The target was a DUF6471 domain-containing protein from Burkholderiales.

Target sequence: MNWHEQAKQVLRAELVRRGVSVPELAQRLSLLGLEEAPDSLAVKISRGRFQLSFFLQCMSAIGADSVMIGVPRDDHQGEERENTNAPALKAKGNRPASS

Starting binder sequence: QSEFYLNLAPILPGVESINILSATADEITLKIKFKGKEIERTYTKEQLAGGFDEEGLKKFKKDLEAAA

Here is the predicted structure of the unmutated complex.
């Protein structure tokens, strides 16, 4: 199991989901007392071999403070209304407005 | 909206979730659900300096087992 790669992917995904850039993350970490230059943060995140403390500090700084260990168990529930309106294909191409 | 998943169950059996109650550059306070119990602990940065690898995660697990 490649846990450091998973941790990297999760941290990057949460940054994107919350719209936090690396320079902004550096500012938030500075409010916690952790001074780290944006370039250094970018390298550390990209390598994915950071300390558990660093990961938790970043997640706290962006508001992602509830870590669930494991995978979602309701696998068969995935059908749960997910489906939805995306009939097939057509994809999402750039459909210009056809309202 | 504050929740996210890490697939660490194989190396952290018994840990169900971790809530980050506070974090500073030097200390982090966690509430951990471990084997059906809640453990609240403040860790120094050095106590959590292990990485996401077998040695670092096992060190964290040992601390939880000693606290339970």
């Amino acid at each position: 199991m490649n846990w450091h790669e998973q941790a990297k992917q999760v941290l990057r995904a949460e940054l994107v989901r919350r719209g936090v850039s690396v320079p902004e993350l550096a500012q938030r970490l500075s409010l916690l007392g952790l001074e780290e230059a944006p370039d250094s943060l970018a390298v550390k995140i990209s390598r994915g071999r950071f300390q558990l403390s660093f990961f938790l500090q970043c997640m706290s700084a962006i508001g992602a403070d509830s870590v669930m260990i494991g995978v979602p168990r309701d696998d068969h529930q995935g059908e749960e209304r997910e489906n939805t309106n995306a009939p097939a294909l057509k994809a999402k191409g750039n459909r210009p407005a056809s309202s | 909206q504050s929740e996210f998943y890490l697939n660490l169950a194989p190396i952290l059996p018994g840990v169900e979730s971790i809530n980050i109650l506070s974090a500073t550059a030097d200390e982090i306070t966690l509430k951990i659900k471990f084997k059906g119990k809640e453990i609240e602990r403040t860790y120094t940065k050095e106590q959590l300096a292990g990485g996401f690898d077998e040695e670092g995660l096992k060190k964290f697990k040992k601390d939880l087992e000693a606290a339970a």

Nothing was measured in a laboratory: the structures were predicted, and every effect was judged by computation.

The first trial made the replacement T24R in a binder loop, where the backbone of T24 formed a hydrogen bond with target Q57. It was predicted to be neutral, and the starting design remained the parent. R24 kept the same bond, which, coming from the main chain, probably depended little on the side chain.

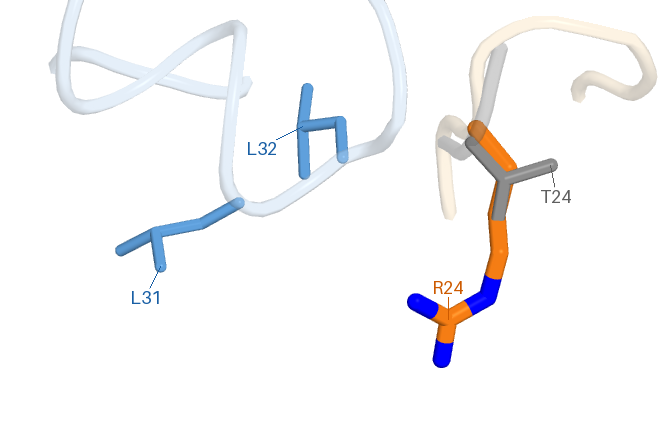
T24R beside target L31 and L32, with the old side chain in gray, the new one in orange and target residues in blue. Throughout, dashed lines are the polar contacts of just the one model drawn; the text counts only contacts that most of the models share.

In trial 2, I18K altered the binder's second strand, where I18 paired backbones with target V67 and lay against I69. The variant was predicted to bind far more weakly and was discarded. The complex could no longer be modelled with confidence. A likely reason was the cost of burying a charged lysine among nonpolar side chains.

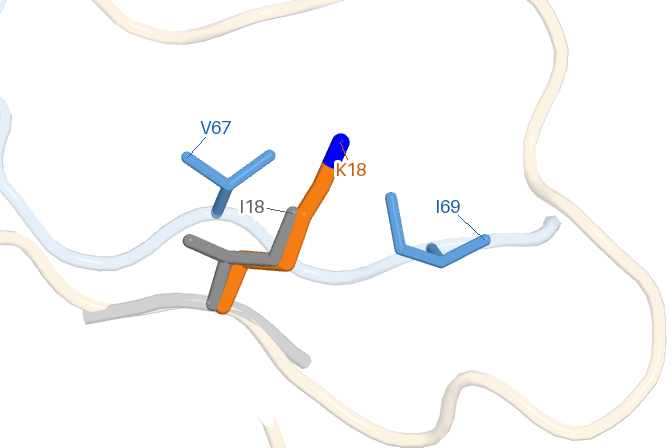
I18K with target V67 and I69, the variant laid onto the earlier design's pose.

Trial 3 tested L30Y in the binder's third strand, at a leucine in contact with target L56. The replacement was predicted to be strongly deleterious and was not kept. Y30 still touched L56 and formed a hydrogen bond to its backbone, but the binder sat differently on the target. The larger ring may not have fitted the space that leucine had filled.

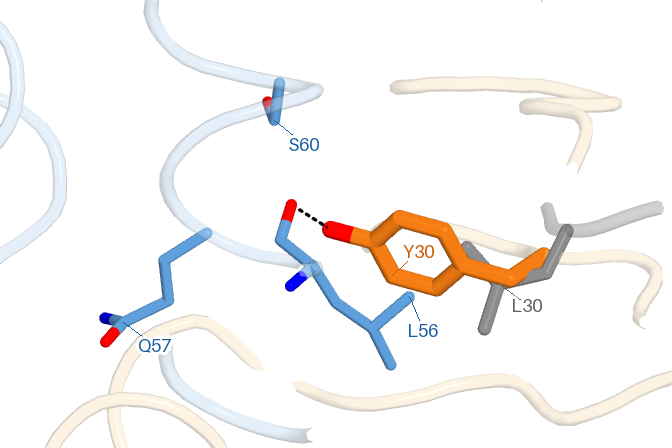
L30Y with target L56, Q57 and S60, the old binder laid onto the new pose.

Trial 4 combined L6M/G50D. In the binder's first strand, L6 touched target Q6, V10, F55 and V67 and paired backbones with M68 and G70, while the loop residue G50 made a backbone hydrogen bond with target L52. The variant was predicted to bind more tightly and became the parent. Both positions kept their backbone bonds, and M6 traded contact with target Q6 for A7. Nearby, binder P10 came to rest on target W3, while binder N7 lost its bond to that residue. Flexible methionine may have fitted the nonpolar patch better, or aspartate may have stiffened the loop, but the two effects were not separated.

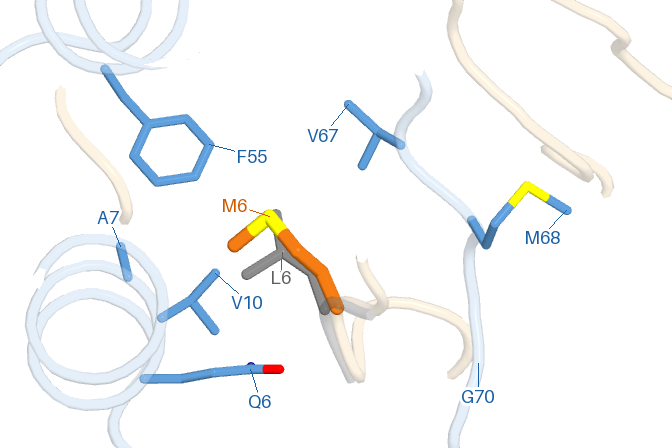
L6M with target Q6, A7, V10, F55, V67, M68 and G70.

N19S, in trial 5, replaced a second-strand asparagine that formed a hydrogen bond with target S66. Weaker binding was predicted, so the parent was retained. S19 only grazed target D65 and S66, although binder M6 picked up contact with target Q6. Serine may have been too short to reach across, and it offered little in place of the lost bond.

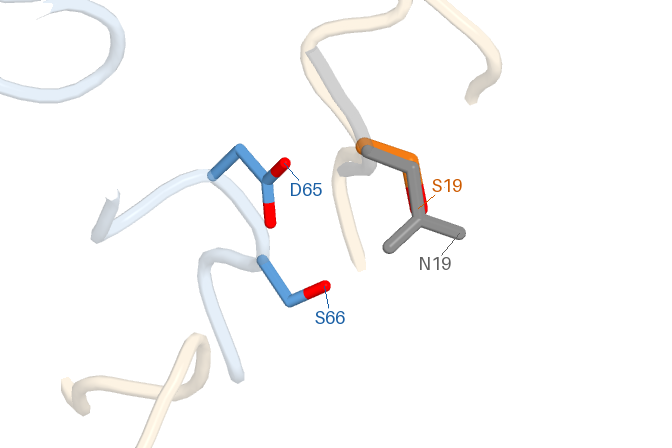
N19S with target D65 and S66.

Trial 6 introduced Q1S/N19R. The backbone of the binder's terminal Q1 was bonded to target R18, and N19 had its hydrogen bond to target S66. Together the replacements were predicted to be beneficial, and both were carried forward. S1 preserved the bond to R18, whereas R19 made only marginal contact with target D65 and S66. The asparagine's bond was therefore dispensable, at least in this combination. Arginine might have attracted the acidic D65 from a distance, but no salt bridge appeared, and neither replacement could be credited alone.

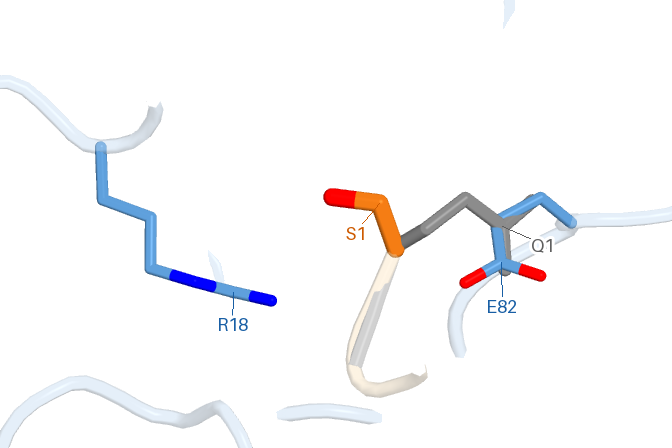
Q1S with target R18 and E82, the old binder laid onto the new pose.

In trial 7, A49V/E54N changed a binder loop residue whose backbone was bonded to target Q51 and a helix residue that merely brushed target W3. This variant was predicted to bind more weakly and was dropped. V49 kept the bond and added contact with Q51, while N54 had no consistent partner. Binder F60 touched target L52, but backbone bonds from binder L48 to target L52 and from binder F52 to target H4 disappeared. The branched valine may have distorted the loop, although losing the glutamate could also have mattered.

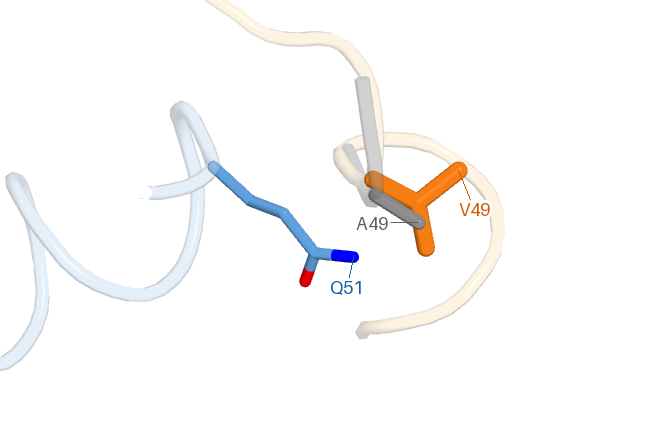
A49V with target Q51.

Trial 8 placed L30Q at the binder leucine that rested against target L56. A large loss of affinity was predicted, and the parent stood. Q30 scarcely reached L56. Binder A23 lost contact with target Q57, and the backbone bonds of binder L48 and F52 to target L52 and H4 were lost, although binder F60 met L52. Taken with L30Y, this suggested that the position needed both the size and the nonpolar character of leucine.

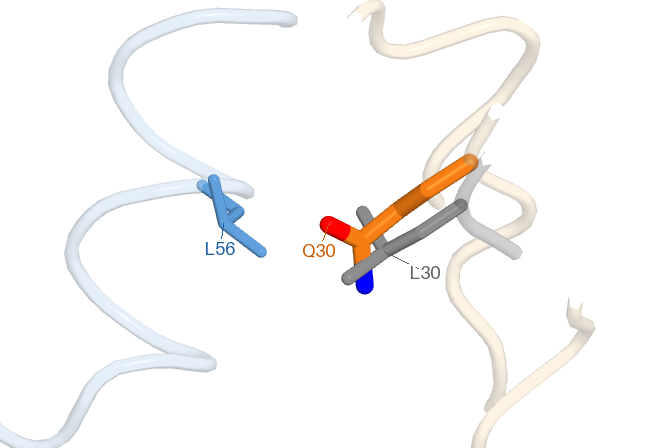
L30Q with target L56.

Trial 9 examined F4K in the binder's first strand. F4 nestled among target V10, E14, F55, M59, A64, S66 and V67 and paired backbones with S66 and M68. The replacement was predicted to be very harmful and was rejected. K4 still touched V10 and formed a salt bridge with E14, but it lay near the positive target R17 and lost the other contacts, including the strand pairing. Binder S1 and S2 also lost their bonds to target R18 and D65, while binder I18 gained contact with target I69. A salt bridge apparently could not make up for an aromatic ring filling a largely hydrophobic pocket.

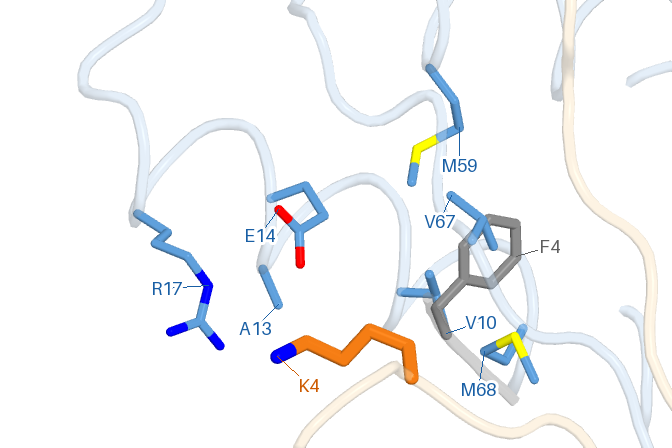
F4K with target V10, A13, E14, R17, M59, V67 and M68.

N7H/D53T followed in trial 10, both in binder loops. N7 bonded to target Q6 through its backbone, and D53 lay at the fringe of target W3. The pair was predicted to be harmless but brought no gain, so it was not adopted. H7 and T53 reproduced those contacts, and binder F60 touched target L52. Neither original side chain seemed to contribute much to the interface.

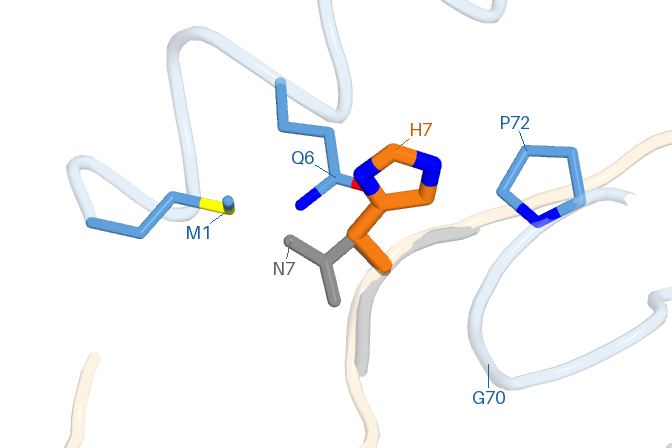
N7H with target M1, Q6, G70 and P72.

Trial 11 paired I20K/A49Q. Binder I20, in the second strand, lay against target L56, S60 and D65 and shared a backbone bond with D65, while A49 had its backbone bond to target Q51. Binding was predicted to be far weaker, and the variant was set aside. No reliable placement of the binder emerged. Putting a charge against L56 was the more plausible cause, despite the acidic D65 nearby, but A49Q may have contributed.

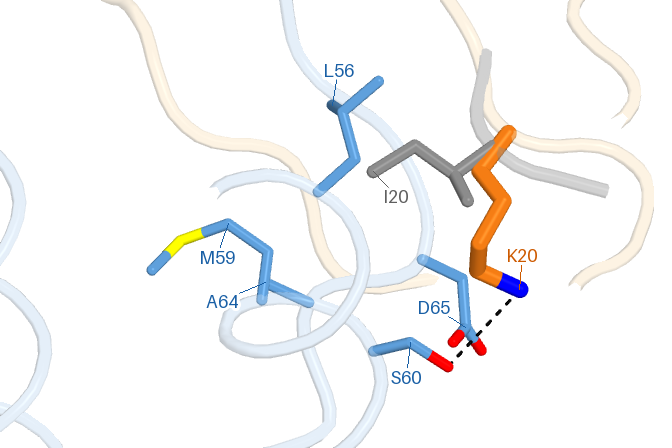
I20K with target L56, M59, S60, A64 and D65.

In trial 12, S1Q/F52I restored the binder's original first residue and replaced a loop phenylalanine. The S1 backbone was bonded to target R18; F52 touched target W3, H4, A7, F50, L52 and F55 and made a backbone bond with H4. The combination was predicted to be deleterious, leaving the parent in place. Q1 kept the bond to R18. I52 held most of the contacts and added a backbone bond with F50, but no longer leaned on H4. Binder L48 lost its bond to target L52, which binder F60 now touched. Isoleucine probably filled this aromatic pocket less fully, though the reversion may have shared the cost.

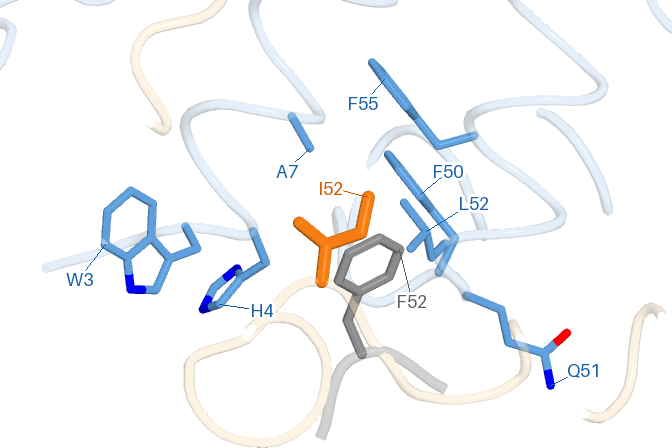
F52I with target W3, H4, A7, F50, Q51, L52 and F55.

Trial 13 made the replacement I11V at a binder loop residue resting on target W3. Predicted binding was essentially unchanged, and the parent kept its isoleucine. V11 still touched W3, and binder N7 gained contact with target V71. A slightly smaller nonpolar side chain appeared sufficient to cover this part of the tryptophan.

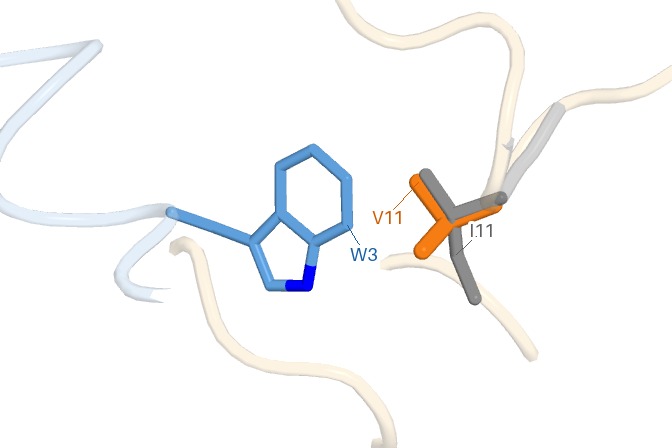
I11V with target W3.

Trial 14 tested I28E/K45S. In the binder's third strand, I28 sat against target S53, L56 and Q57, whereas the loop residue K45 hardly reached S53. The variant was predicted to bind much more weakly and was not taken further. Its position on the target was too uncertain for contacts to be assigned. Burial of a carboxylate where isoleucine had been was the likelier explanation, although K45S was not tested separately.

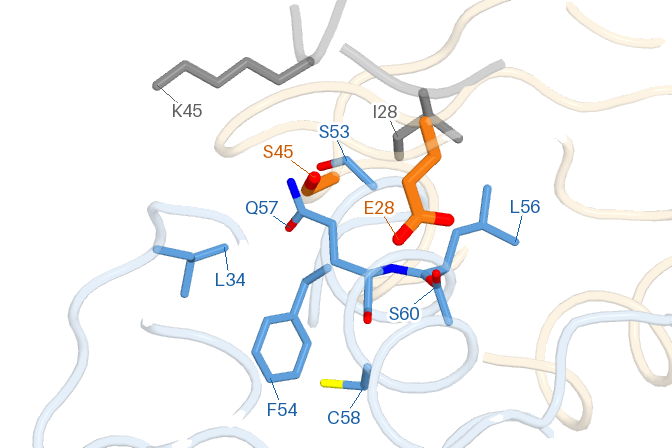
I28E/K45S with target L34, S53, L56, Q57 and S60, the variant laid onto the earlier design's pose.

E16K, in trial 15, reversed the charge of a second-strand binder residue that paired backbones with target I69. It was predicted to be helpful, and the variant became the parent. K16 kept the pairing and gained no new partner, so the contacts did not explain the improvement. Longer-range electrostatics or an effect within the binder remained possible.

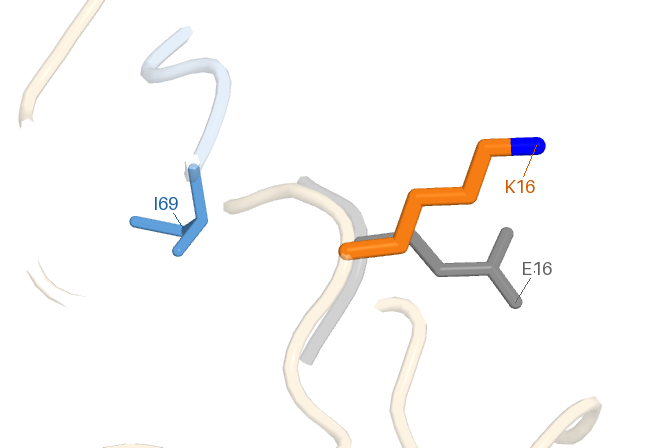
E16K with target I69.

Trial 16 introduced I28N alone, at the binder isoleucine that touched target S53, L56 and Q57. The prediction was for far weaker binding, and the replacement was discarded. N28 retained only the contact with L56. Binder I20 lost contact with target S60, and binder A25 and L48 lost backbone bonds to target Q57 and S53. New contacts of binder L48 with target L52 and binder D53 with target H4 did not compensate. Even an uncharged polar residue thus seemed unsuitable here, consistent with the result for I28E/K45S.

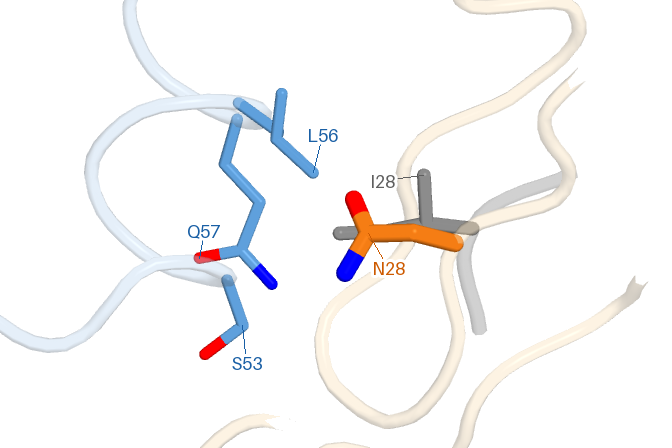
I28N with target S53, L56 and Q57.

Trial 17 combined M6L/A49S. Binder M6 touched target A7, V10, F55 and V67 and paired backbones with M68 and G70, and the A49 backbone was bonded to target Q51. The variant was predicted to bind more weakly, so the parent was kept. The backbone bonds at both positions survived, but L6 did not reach A7. This agreed with a preference for methionine without proving it, because A49 changed as well.

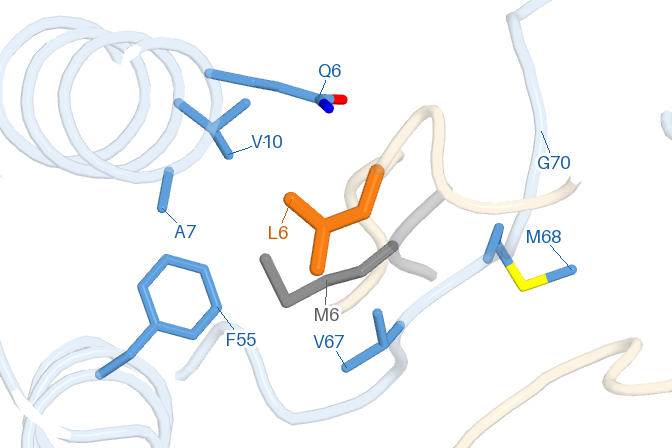
M6L with target Q6, A7, V10, F55, V67, M68 and G70.

In trial 18, E54M replaced the binder helix glutamate that only skimmed target W3. The replacement was predicted to be harmful and was not retained. M54 was just as peripheral, and the only new contact was between binder M6 and target Q6. The contacts gave no clear reason. Since the variant containing E54N had also fared worse, the glutamate may have mattered for its charge or for the binder's own helix.

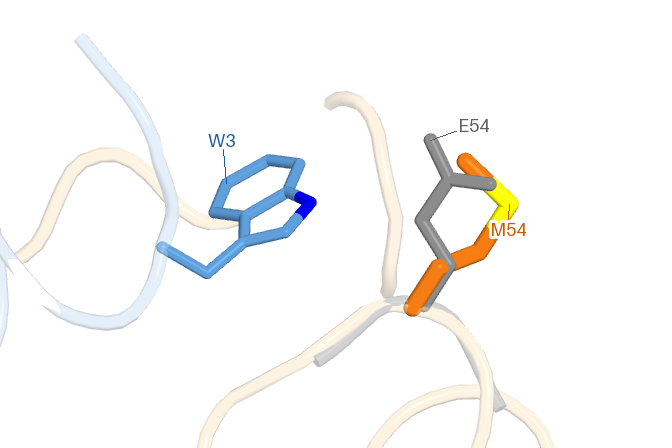
E54M with target W3.

Trial 19 made the replacements Y5H/A49H. Y5, in the binder's first strand, lay across target M68, V71 and P72, and A49 was linked through its backbone to target Q51. The pair was predicted to be deleterious and was rejected. H5 touched target M68 and R73 but left V71 and P72, H49 kept the bond to Q51, and binder M6 touched target Q6. The smaller, more polar ring probably covered the nonpolar surface less well, though A49H could not be ruled out.

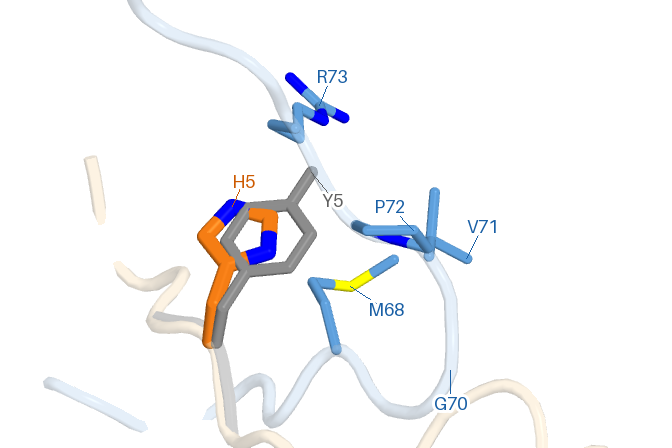
Y5H with target M68, G70, V71, P72 and R73.

The best design was the parent established in trial 15, carrying Q1S/L6M/E16K/N19R/G50D. It was predicted to bind far more tightly than the starting design, and its interface was modelled with confidence.

Final binder sequence: SSEFYMNLAPILPGVKSIRILSATADEITLKIKFKGKEIERTYTKEQLADGFDEEGLKKFKKDLEAAA

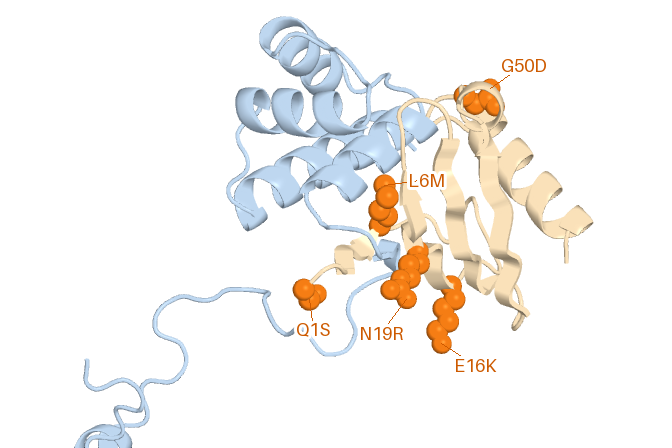
The whole final complex, with the target in pale blue, the binder in pale orange and side chains that differ from the start as orange spheres.

Overall, the predictions favored a binder whose first and second strands paired backbones with target D65 to G70 while nonpolar side chains covered the surrounding surface. They favored phenylalanine at binder position 4, against target V10, F55 and M59; isoleucine at 18, against target V67 and I69; and isoleucine at 28 with leucine at 30, against target L56. Paired replacements gave less direct support for methionine at binder position 6, isoleucine at 20, and the aromatic Y5 and F52, the latter reaching the pocket around target W3, F50 and F55.

The predictions argued against charged or polar residues at these hydrophobic positions, and against extra bulk at binder position 30, even when a new salt bridge or hydrogen bond formed. Binder A49 and E54 were best left alone, since every variant altering either fared worse, although A49 was never changed by itself. The replacements tried at binder positions 7, 11, 24 and 53 were tolerated. The predicted gains, including lysine at binder position 16, all came in designs that preserved the strand pairing and the hydrophobic anchors.